Substitutions at a nanobody interface with a TfoX/Sxy family protein

The target is a TfoX/Sxy family protein from Rhodospirillales, possibly one domain of a longer chain: MARDKTSPLFPGVGPVTEQRLIAVGIGDLAALRKLGAAKAYQRLKFRYDKAVTLNALYGLEAVLLGCHWQAIPSARKDALKKAVRDSERDQGR
The starting binder is a nanobody of 115 residues, numbered here simply along the chain: QVQLVESGGGLVQAGGSLRLSCAASGFTVSKNIMAWYRQAPGKEREWVAAIDSGGGGTKYADSVKGRFTISRDNAKNTVYLQMNSLKPEDTAVYYCYVHFSGSYWGQGTQVTVSA

Computed backbone of the complex, before any changes:
């Protein structure tokens, strides 16, 4: 049997977010995992600005962890926000 | 009914060129992000290039930047992948992809680059 034509490239990711990930050069889950949620979020935020919020950051992390975003521990959310702040400070100096 | 049909693959010598076509039906190419993926023997499928909807931009995997160009012809509802300076490492089945109310893949077209 040929490859399943209905298999998602990003299990657990909705269609809008999938399209945006591909548009910013993150073409599959393996690429997303290597880059990490914080850096992926930064690419999305840079391209789509106000359409991308911290919920997208948590959603990407939830996909990588295999859980619902509301199940991400508060300490993990804080670490993600810190990683984003640190990267933005470095880019902005 | 969404369909994607790839064509243009074949055997080519290293350094050569091929143009792949992806004829789409059941949706409008210019209103959707379209992408090319490839799968080499013994490897996982990997992203190659994407073209954004409307007047958006293009993106490429690092391994093909400067050699491959994705484009589209809205009148023919077709996406292209121009592949120049081909290397044996580009040998793979190439697939066209869209997410339009579901994930759709073409059946693929074989590209073989001989040393």
């Amino acid at each position: 049997m040929a490859r399943d034509k209905t298999s998602p490239l990003f299990p657990g990711v909705g269609p809008v977010t999938e399209q945006r990930l591909i548009a910013v050069g993150i073409g599959d889950l393996a690429a997303l995992r290597k880059l990490g949620a914080a850096k992926a979020y930064q690419r999305l935020k840079f391209r789509y600005d106000k359409a991308v919020t911290l919920n997208a950051l948590y959603g990407l992390e939830a996909v990588l962890l295999g859980c619902h975003w509301q199940a991400i521990p508060s300490a993990r959310k804080d670490a993600l926000k810190k990683a984003v702040r640190d990267s933005e400070r470095d880019q902005g100096r | 009914q969404v369909q994607l049909v790839e064509s243009g693959g074949g055997l080519v010598q290293a350094g050569g060129s091929l143009r792949l076509s992806c004829a789409a039906s059941g949706f409008t190419v210019s209103k959707n992000i379209m992408a090319w993926y490839r799968q080499a023997p013994g490897k996982e499928r990997e992203w190659v290039a994407a073209i954004d909807s409307g007047g958006g931009g293009t993106k490429y995997a690092d391994s093909v930047k400067g050699r491959f160009t994705i484009s589209r012809d809205n009148a023919k509802n077709t996406v292209y992948l121009q592949m120049n300076s081909l290397k044996p490492e580009d040998t793979a089945v190439y697939y066209c992809y869209v997410h339009f109310s579901g994930s759709y893949w073409g059946q693929g077209t074989q590209v073989t680059v001989s040393a």

Every structure and every outcome below is computed: the changes in binding are predictions, and none has been measured.

The site on the target combines helix residues (Lys5, Pro15, Glu18, Gln19, Ile22, Ala23, Val24, Arg47, Tyr48) with loop residues (Pro8, Leu9, Val13, Gly14, Gly25, Gly27, Asp28). It is a mixed surface, with a greasy strip around Leu9, Ile22 and Ala23 and charges at Glu18 and Arg47.

In the modelled starting complex, all three CDRs and part of the framework touch this surface. In CDR1, the binder's Ile33 rests against Gln19 and Ala23. In CDR2, Asp52 forms a salt bridge with Arg47, and Lys59 lies on Val24 and Gly25. In CDR3, Tyr97 contacts Leu9 and Ile22 and hydrogen-bonds to Glu18, while His99 contacts Pro15 and Glu18, with hydrogen bonds to Glu18 and, through its backbone, Gln19. From the framework, Tyr37 covers Leu9 and Gly27 and bonds to the backbone of Gly27, Trp47 covers Gly25 and Gly27, and Trp105 covers Lys5 and Leu9. One uneasy spot is the binder's Arg45, close to the target's Arg3, which has the same charge.

Each mutant below is made from the running best, which at first is the starting design.

Mutant 1. What does the CDR1 substitution Ile33→Gly do?
Result: It is predicted to bind worse, so the starting design stays the running best. Ile33 had rested on the target's Gln19 and Ala23; with Gly33 the model offers no placement it can trust. Glycine has no side chain to cover those residues, which probably accounts for the loss.

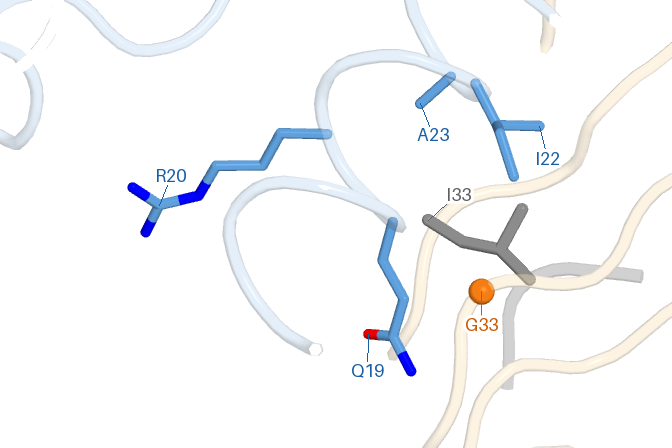
Close-up of Ile33→Gly with the target's Gln19, Arg20, Ile22 and Ala23; the old side chain is gray, the new one orange and the target's residues blue. The close-ups each come from a single predicted structure, whose polar contacts are dashed; a bond that most other predictions lack is treated as absent in the text.

Mutant 2. What do Asp52→Ile in CDR2 and Ser103→Asp in CDR3 do together?
Result: The pair is predicted to bind far worse, and the running best is unchanged. Asp52 had a salt bridge with the target's Arg47, whereas Ser103 made only marginal contact with Lys5 and Glu18. Neither new side chain is placed reliably. Isoleucine cannot pair with Arg47, and Asp103 brings a negative charge near Glu18, but the two effects cannot be separated here.

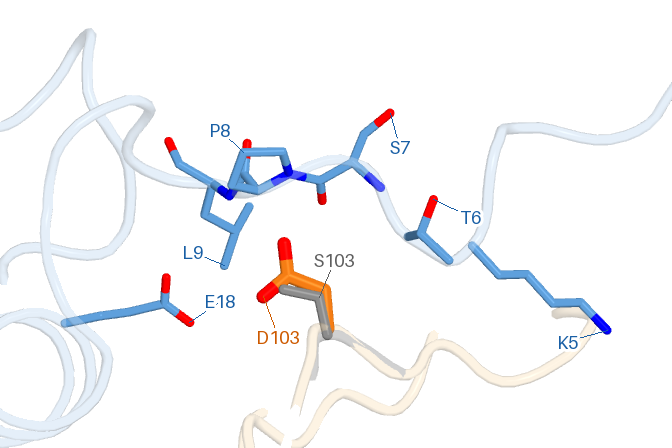
Close-up of Ser103→Asp, the variant laid onto the earlier design's pose, with the target's Lys5, Thr6, Ser7, Pro8, Leu9 and Glu18.

Mutant 3. What does Ile33→Tyr do in CDR1?
Result: This substitution is predicted to diminish binding greatly, and the starting design remains the running best. The contacts of Ile33 with the target's Gln19 and Ala23 give way to a Tyr33 that the model cannot place with confidence. Tyrosine is much larger than isoleucine, so a lack of room is one possible reason.

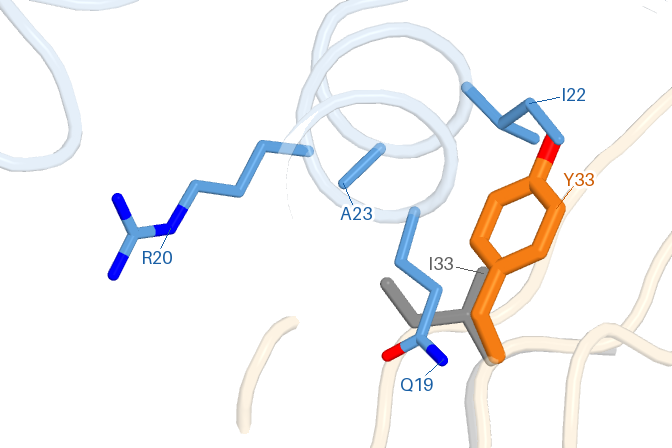
Close-up of Ile33→Tyr, the variant laid onto the earlier design's pose, with the target's Gln19, Arg20, Ile22 and Ala23.

Mutant 4. What does His99→Phe do in CDR3?
Result: Predicted binding is about the same, so the running best does not change. His99 touched the target's Pro15 and Glu18 and hydrogen-bonded to Glu18. Phe99 touches Pro15 and Gln19 instead, and keeps the backbone hydrogen bond to Gln19. Elsewhere, Trp47 now reaches Asp28 and the binder's Asp62 forms a salt bridge with Lys34, while Trp105 loses Lys5. Phenylalanine's side chain cannot hydrogen-bond to Glu18, but the other changes may make up for that.

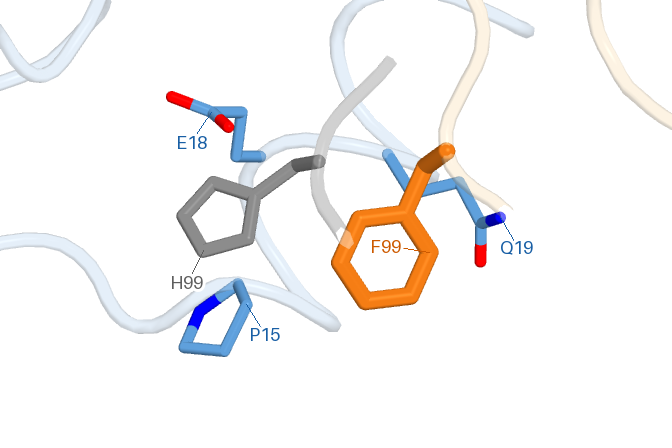
Close-up of His99→Phe with the target's Pro15, Glu18 and Gln19.

Mutant 5. What does Tyr97→Gln do in CDR3?
Result: It is predicted to bind far worse, and the running best stands. Tyr97 had covered the target's Leu9 and Ile22 while hydrogen-bonding to Glu18; Gln97 has no dependable placement. Glutamine is polar but lacks an aromatic ring, so it is probably a poor cover for two greasy residues.

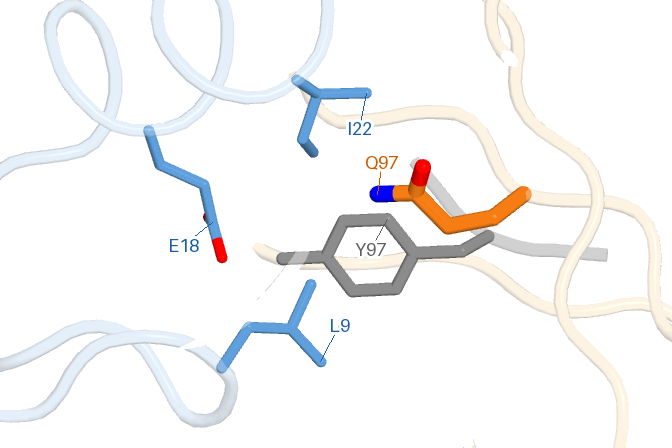
Close-up of Tyr97→Gln with the target's Leu9, Glu18 and Ile22.

Mutant 6. What does Ala35→Gln do in CDR1?
Result: Predicted binding is about the same, and the starting design is kept. Ala35 only grazed the target's Ile22. Gln35 instead contacts Cys67 and hydrogen-bonds to the backbone of His68, because the whole binder now sits differently on the target. The similar outcome therefore belongs to another pose, and says little about whether glutamine suits the original site.

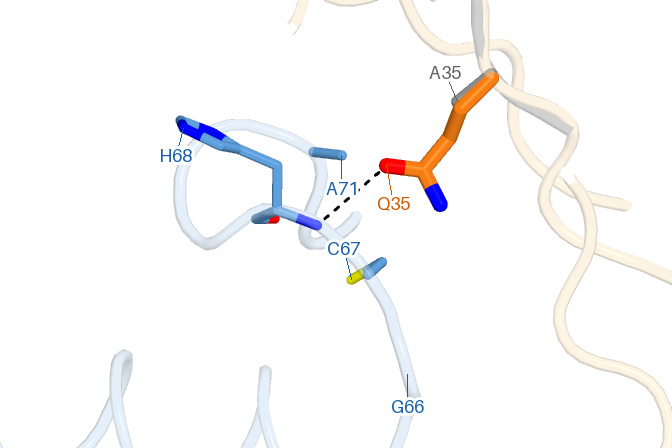
Close-up of Ala35→Gln, the old binder laid onto the new pose, with the target's Gly66, Cys67, His68 and Ala71.

Mutant 7. What do Asp52→Ile in CDR2 and Tyr97→His in CDR3 do together?
Result: This double mutant is predicted to bind far worse, leaving the running best as it was. Asp52's salt bridge with the target's Arg47 is gone, as are Tyr97's contacts with Leu9 and Ile22 and its hydrogen bond to Glu18. The model places neither replacement confidently. Histidine is smaller than tyrosine and may cover the greasy patch less well, but the loss cannot be assigned to either substitution.

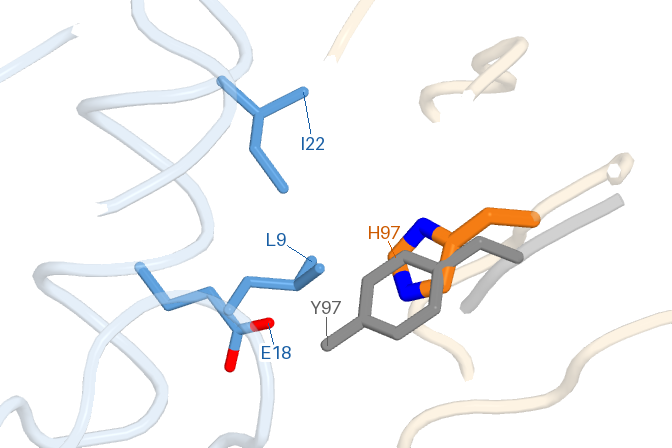
Close-up of Tyr97→His with the target's Leu9, Glu18 and Ile22.

Mutant 8. What do Ile33→Phe in CDR1 and His99→Leu in CDR3 do together?
Result: Binding is predicted to be far worse, and the running best is unchanged. Ile33 had covered the target's Gln19 and Ala23, and His99 had contacted Pro15, Glu18 and Gln19. Neither Phe33 nor Leu99 is placed with confidence. Phenylalanine is bulkier than isoleucine, and leucine cannot hydrogen-bond to Glu18 through its side chain; either change, or both, could be at fault.

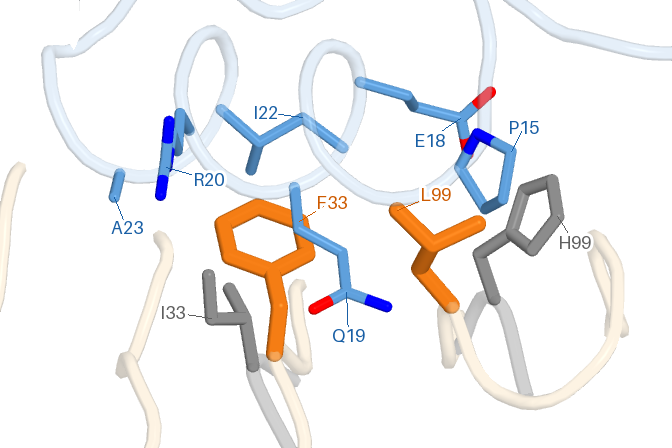
Close-up of Ile33→Phe and His99→Leu, the variant laid onto the earlier design's pose, with the target's Pro15, Glu18, Gln19, Arg20, Ile22 and Ala23.

Mutant 9. What does Asp52→Phe do in CDR2?
Result: It is predicted to diminish binding by a large margin, so the starting design is still the running best. The salt bridge between Asp52 and the target's Arg47 disappears, and Phe52 has no reliable position. Phenylalanine is both uncharged and much larger than aspartate, and this mutant alone cannot tell which matters more.

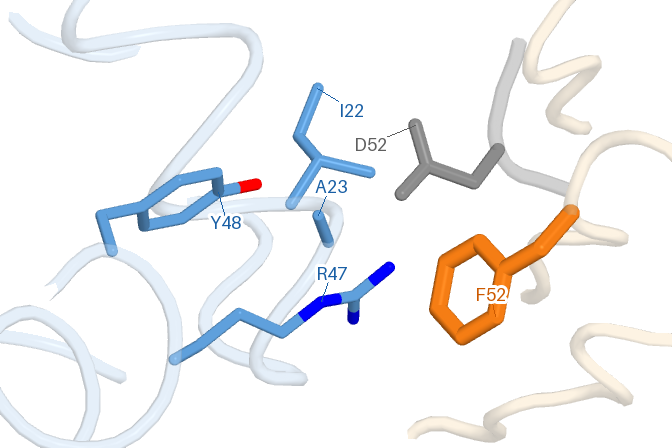
Close-up of Asp52→Phe with the target's Ile22, Ala23, Arg47 and Tyr48.

Mutant 10. What does Ile33→Glu do in CDR1?
Result: This one is predicted to bind far worse, and the running best holds. Ile33's contacts with the target's Gln19 and Ala23 are replaced by no trustworthy arrangement for Glu33. A likely reason is that a charged side chain is a poor match for the nonpolar Ala23.

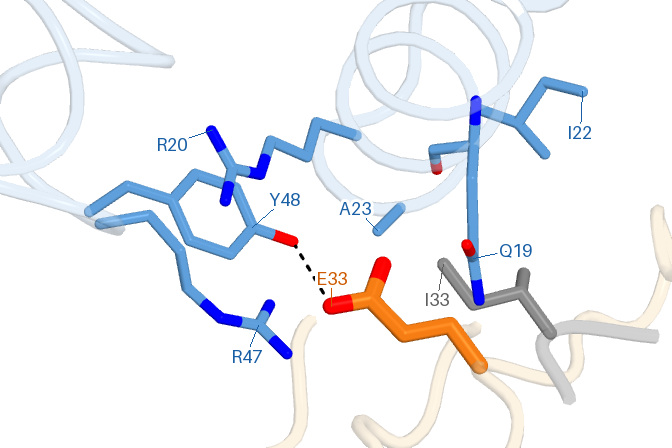
Close-up of Ile33→Glu with the target's Gln19, Arg20, Ile22, Ala23, Arg47 and Tyr48.

Mutant 11. What does Ala50→Glu do in CDR2?
Result: Predicted binding is far worse, and the starting design is retained. Ala50 is small and only just reaches the target's Ile22. Glu50 is not confidently placed. Its larger, charged side chain probably sits badly beside a greasy isoleucine.

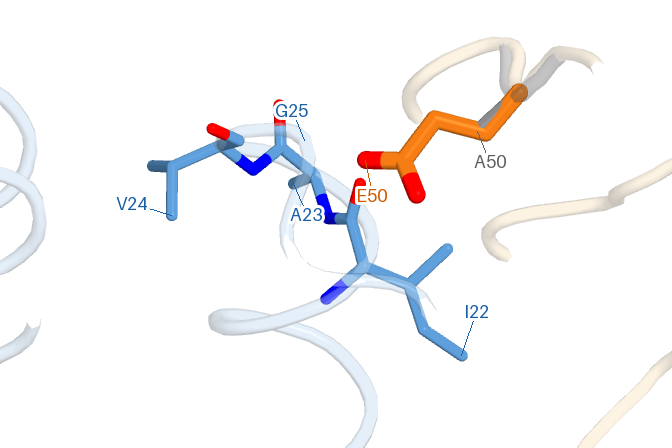
Close-up of Ala50→Glu, the variant laid onto the earlier design's pose, with the target's Ile22, Ala23, Val24 and Gly25.

Mutant 12. What does Ala50→Lys do in CDR2?
Result: It is predicted to bind far worse, and the running best stays put. Ala50's light contact with the target's Ile22 is again replaced by a side chain without a dependable placement. Lysine carries the opposite charge to glutamate, yet the outcome is alike, which suggests that size or charge of either sign is the difficulty here.

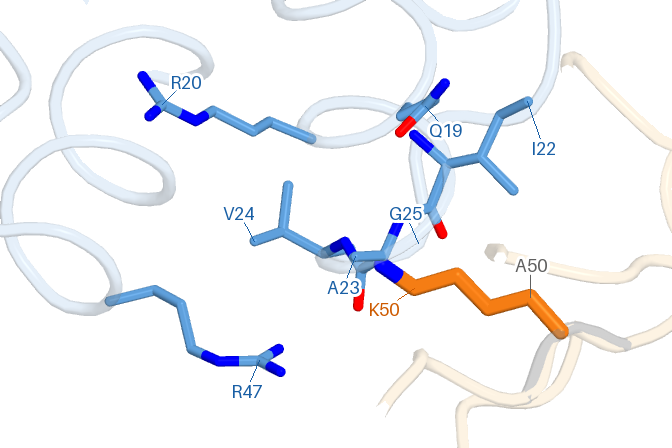
Close-up of Ala50→Lys, the variant laid onto the earlier design's pose, with the target's Gln19, Arg20, Ile22, Ala23, Val24, Gly25 and Arg47.

Mutant 13. What do Gly57→His in CDR2 and Tyr104→Arg in CDR3 do together?
Result: The pair is predicted to bind better, and the design carrying His57 and Arg104 becomes the running best. Neither position has a lasting contact with the target before or after. The gains appear next door to Arg104: Trp105 hydrogen-bonds to the backbone of the target's Lys5, and Gly106 bonds to Lys5 through its own backbone. The contacts do not show how the substitutions bring this about, or which of them matters.

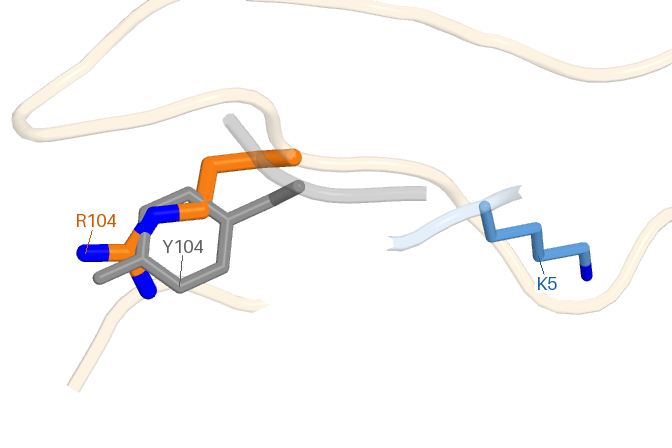
Close-up of Tyr104→Arg with the target's Lys5.

Mutant 14. What does Asp52→Tyr do in CDR2 of the new running best?
Result: It is predicted to bind far worse, so the design with His57 and Arg104 is kept. Asp52's salt bridge with the target's Arg47 is lost, and the model finds no convincing position for Tyr52. Like phenylalanine, tyrosine is a large aromatic residue without aspartate's negative charge, and either difference could be to blame.

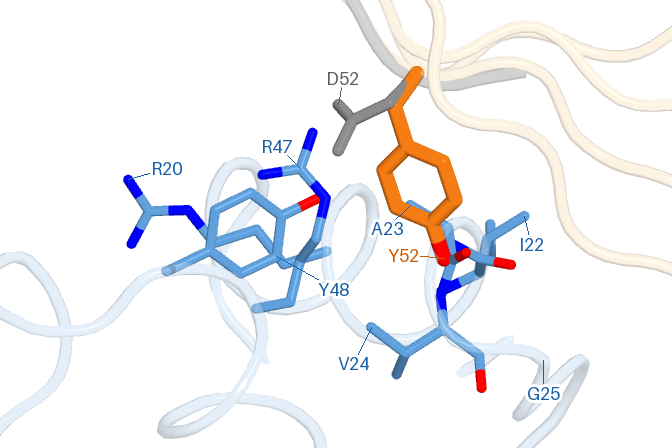
Close-up of Asp52→Tyr, the variant laid onto the earlier design's pose, with the target's Arg20, Ile22, Ala23, Val24, Gly25, Arg47 and Tyr48.

Mutant 15. What does Ala35→Leu do in CDR1?
Result: Binding is predicted to be far worse, and the running best is unchanged. Ala35 has only a faint contact with the target's Ile22, and Leu35 is not placed reliably. Leucine would suit a greasy neighbor by polarity, so its greater size is the likelier problem.

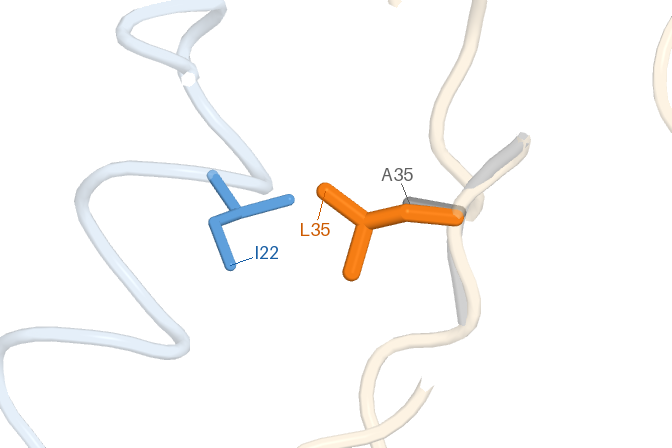
Close-up of Ala35→Leu, the variant laid onto the earlier design's pose, with the target's Ile22.

Mutant 16. What does Asp52→Ala do in CDR2?
Result: This substitution is predicted to diminish binding strongly, and the running best remains. The salt bridge to the target's Arg47 goes, and Ala52 has no confident placement. Alanine is small, so crowding is an unlikely cause; it offers neither a charge for Arg47 nor much side chain to make contact in another way.

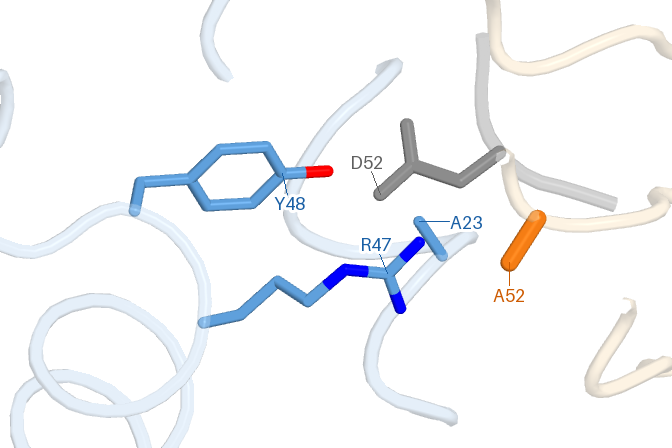
Close-up of Asp52→Ala with the target's Ala23, Arg47 and Tyr48.

Mutant 17. What does Asp52→Ile do in CDR2 on its own?
Result: Predicted binding is about the same, and the running best keeps Asp52. Ile52 gives up the salt bridge with the target's Arg47 but gains contact with Ala23. Trp105 and Gly106 lose their contacts with Lys5. Isoleucine is nonpolar and larger than alanine, so its contact with Ala23 may partly replace the lost charge pair. In this background, at least, the salt bridge is not indispensable.

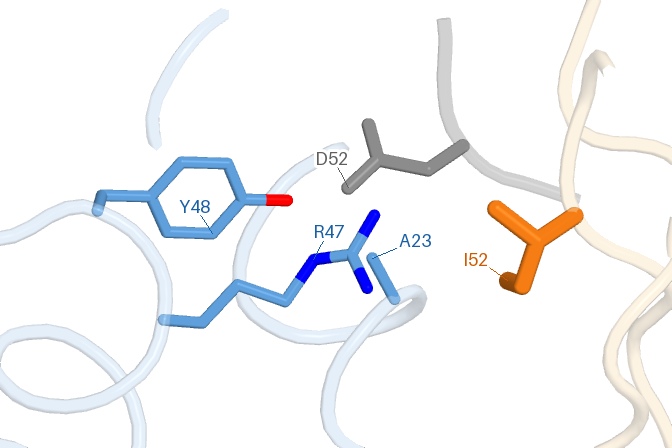
Close-up of Asp52→Ile with the target's Ala23, Arg47 and Tyr48.

Mutant 18. What does His99→Arg do in CDR3?
Result: It is predicted to boost binding, and Arg99 joins His57 and Arg104 in the running best. In the previous best, His99 touched only the target's Gln19. Arg99 contacts Pro15, Glu18 and Gln19, forms a salt bridge with Glu18, and hydrogen-bonds to Gln19 through its backbone. Gly106 loses its bond to Lys5. The match between arginine's positive charge and Glu18's negative one is the likely reason for the gain.

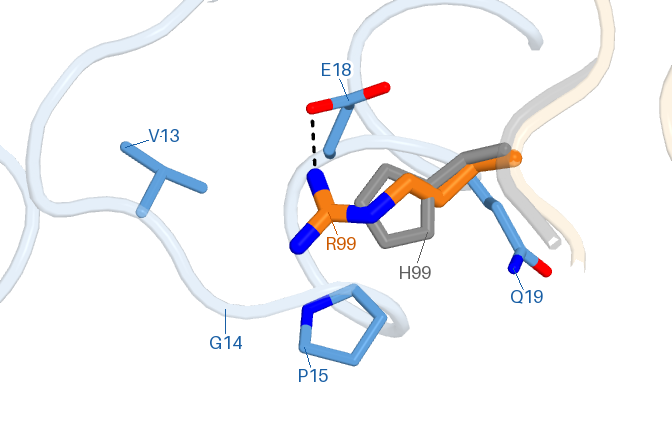
Close-up of His99→Arg with the target's Val13, Gly14, Pro15, Glu18 and Gln19.

Mutant 19. What does Ile33→Val do in CDR1?
Result: This mutant is predicted to bind better, and Val33 is carried forward. Ile33 covered the target's Gln19 and Ala23; Val33 covers both, adds Ile22, and hydrogen-bonds to Gln19 through its backbone. Nearby, Asn32 gains a hydrogen bond to Gln19 and Asp52 comes into contact with Tyr48. Valine is still greasy but slightly smaller, which may let the binder settle more closely.

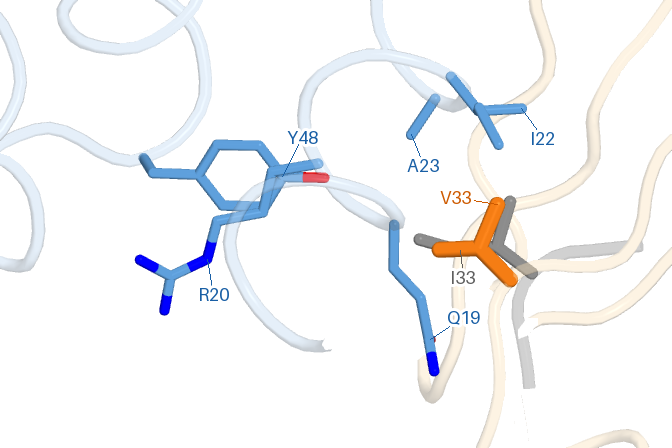
Close-up of Ile33→Val with the target's Gln19, Arg20, Ile22, Ala23 and Tyr48.

The overall best is this last design, with Ile33→Val, Gly57→His, His99→Arg and Tyr104→Arg. It is predicted to bind far better than the starting design, and its modelled interface is confident: QVQLVESGGGLVQAGGSLRLSCAASGFTVSKNVMAWYRQAPGKEREWVAAIDSGGGHTKYADSVKGRFTISRDNAKNTVYLQMNSLKPEDTAVYYCYVRFSGSRWGQGTQVTVSA

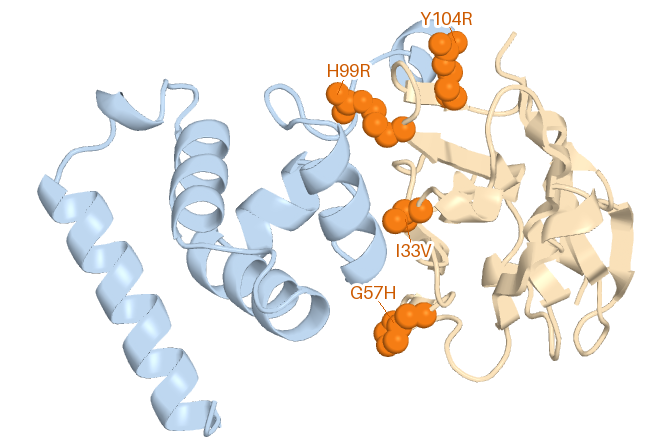
The whole final complex, with the target pale blue, the binder pale orange, and the side chains that differ from the start shown as orange spheres.

What does this target want from a binder? At position 33, facing Gln19, Ile22 and Ala23, the predictions favor a compact, greasy side chain: valine over isoleucine, with glycine, tyrosine and glutamate all worse. Phenylalanine also failed there, but only alongside a change at 99.

At position 99, beside Glu18, they favor a positive charge. Arginine does best, and phenylalanine merely matches histidine. Leucine was tried only in a failed pair, so its own effect is unknown.

At position 97, the predictions favor keeping tyrosine, which covers Leu9 and Ile22 and hydrogen-bonds to Glu18. Glutamine is far worse, and histidine failed in company with another change.

Position 52 favors aspartate, which in the final model pairs with Arg47 and also contacts Ala23 and Tyr48. Isoleucine alone is predicted to do about as well, but alanine, phenylalanine and tyrosine are much worse, so losing the charge does not explain everything.

Positions 35 and 50, close to Ile22, favor staying small. Leucine at 35, and glutamate or lysine at 50, are predicted to be very costly, while glutamine at 35 moves the binder to another pose.

His57 and Arg104 are favored as a pair, with their separate shares unknown; in the final model His57 does touch Arg47. Tyr37, Trp47 and Trp105 supply framework contacts around Leu9, Ile22, Gly25 and Gly27. No substitution tested them, so keeping them is a cautious choice, not a demonstrated need.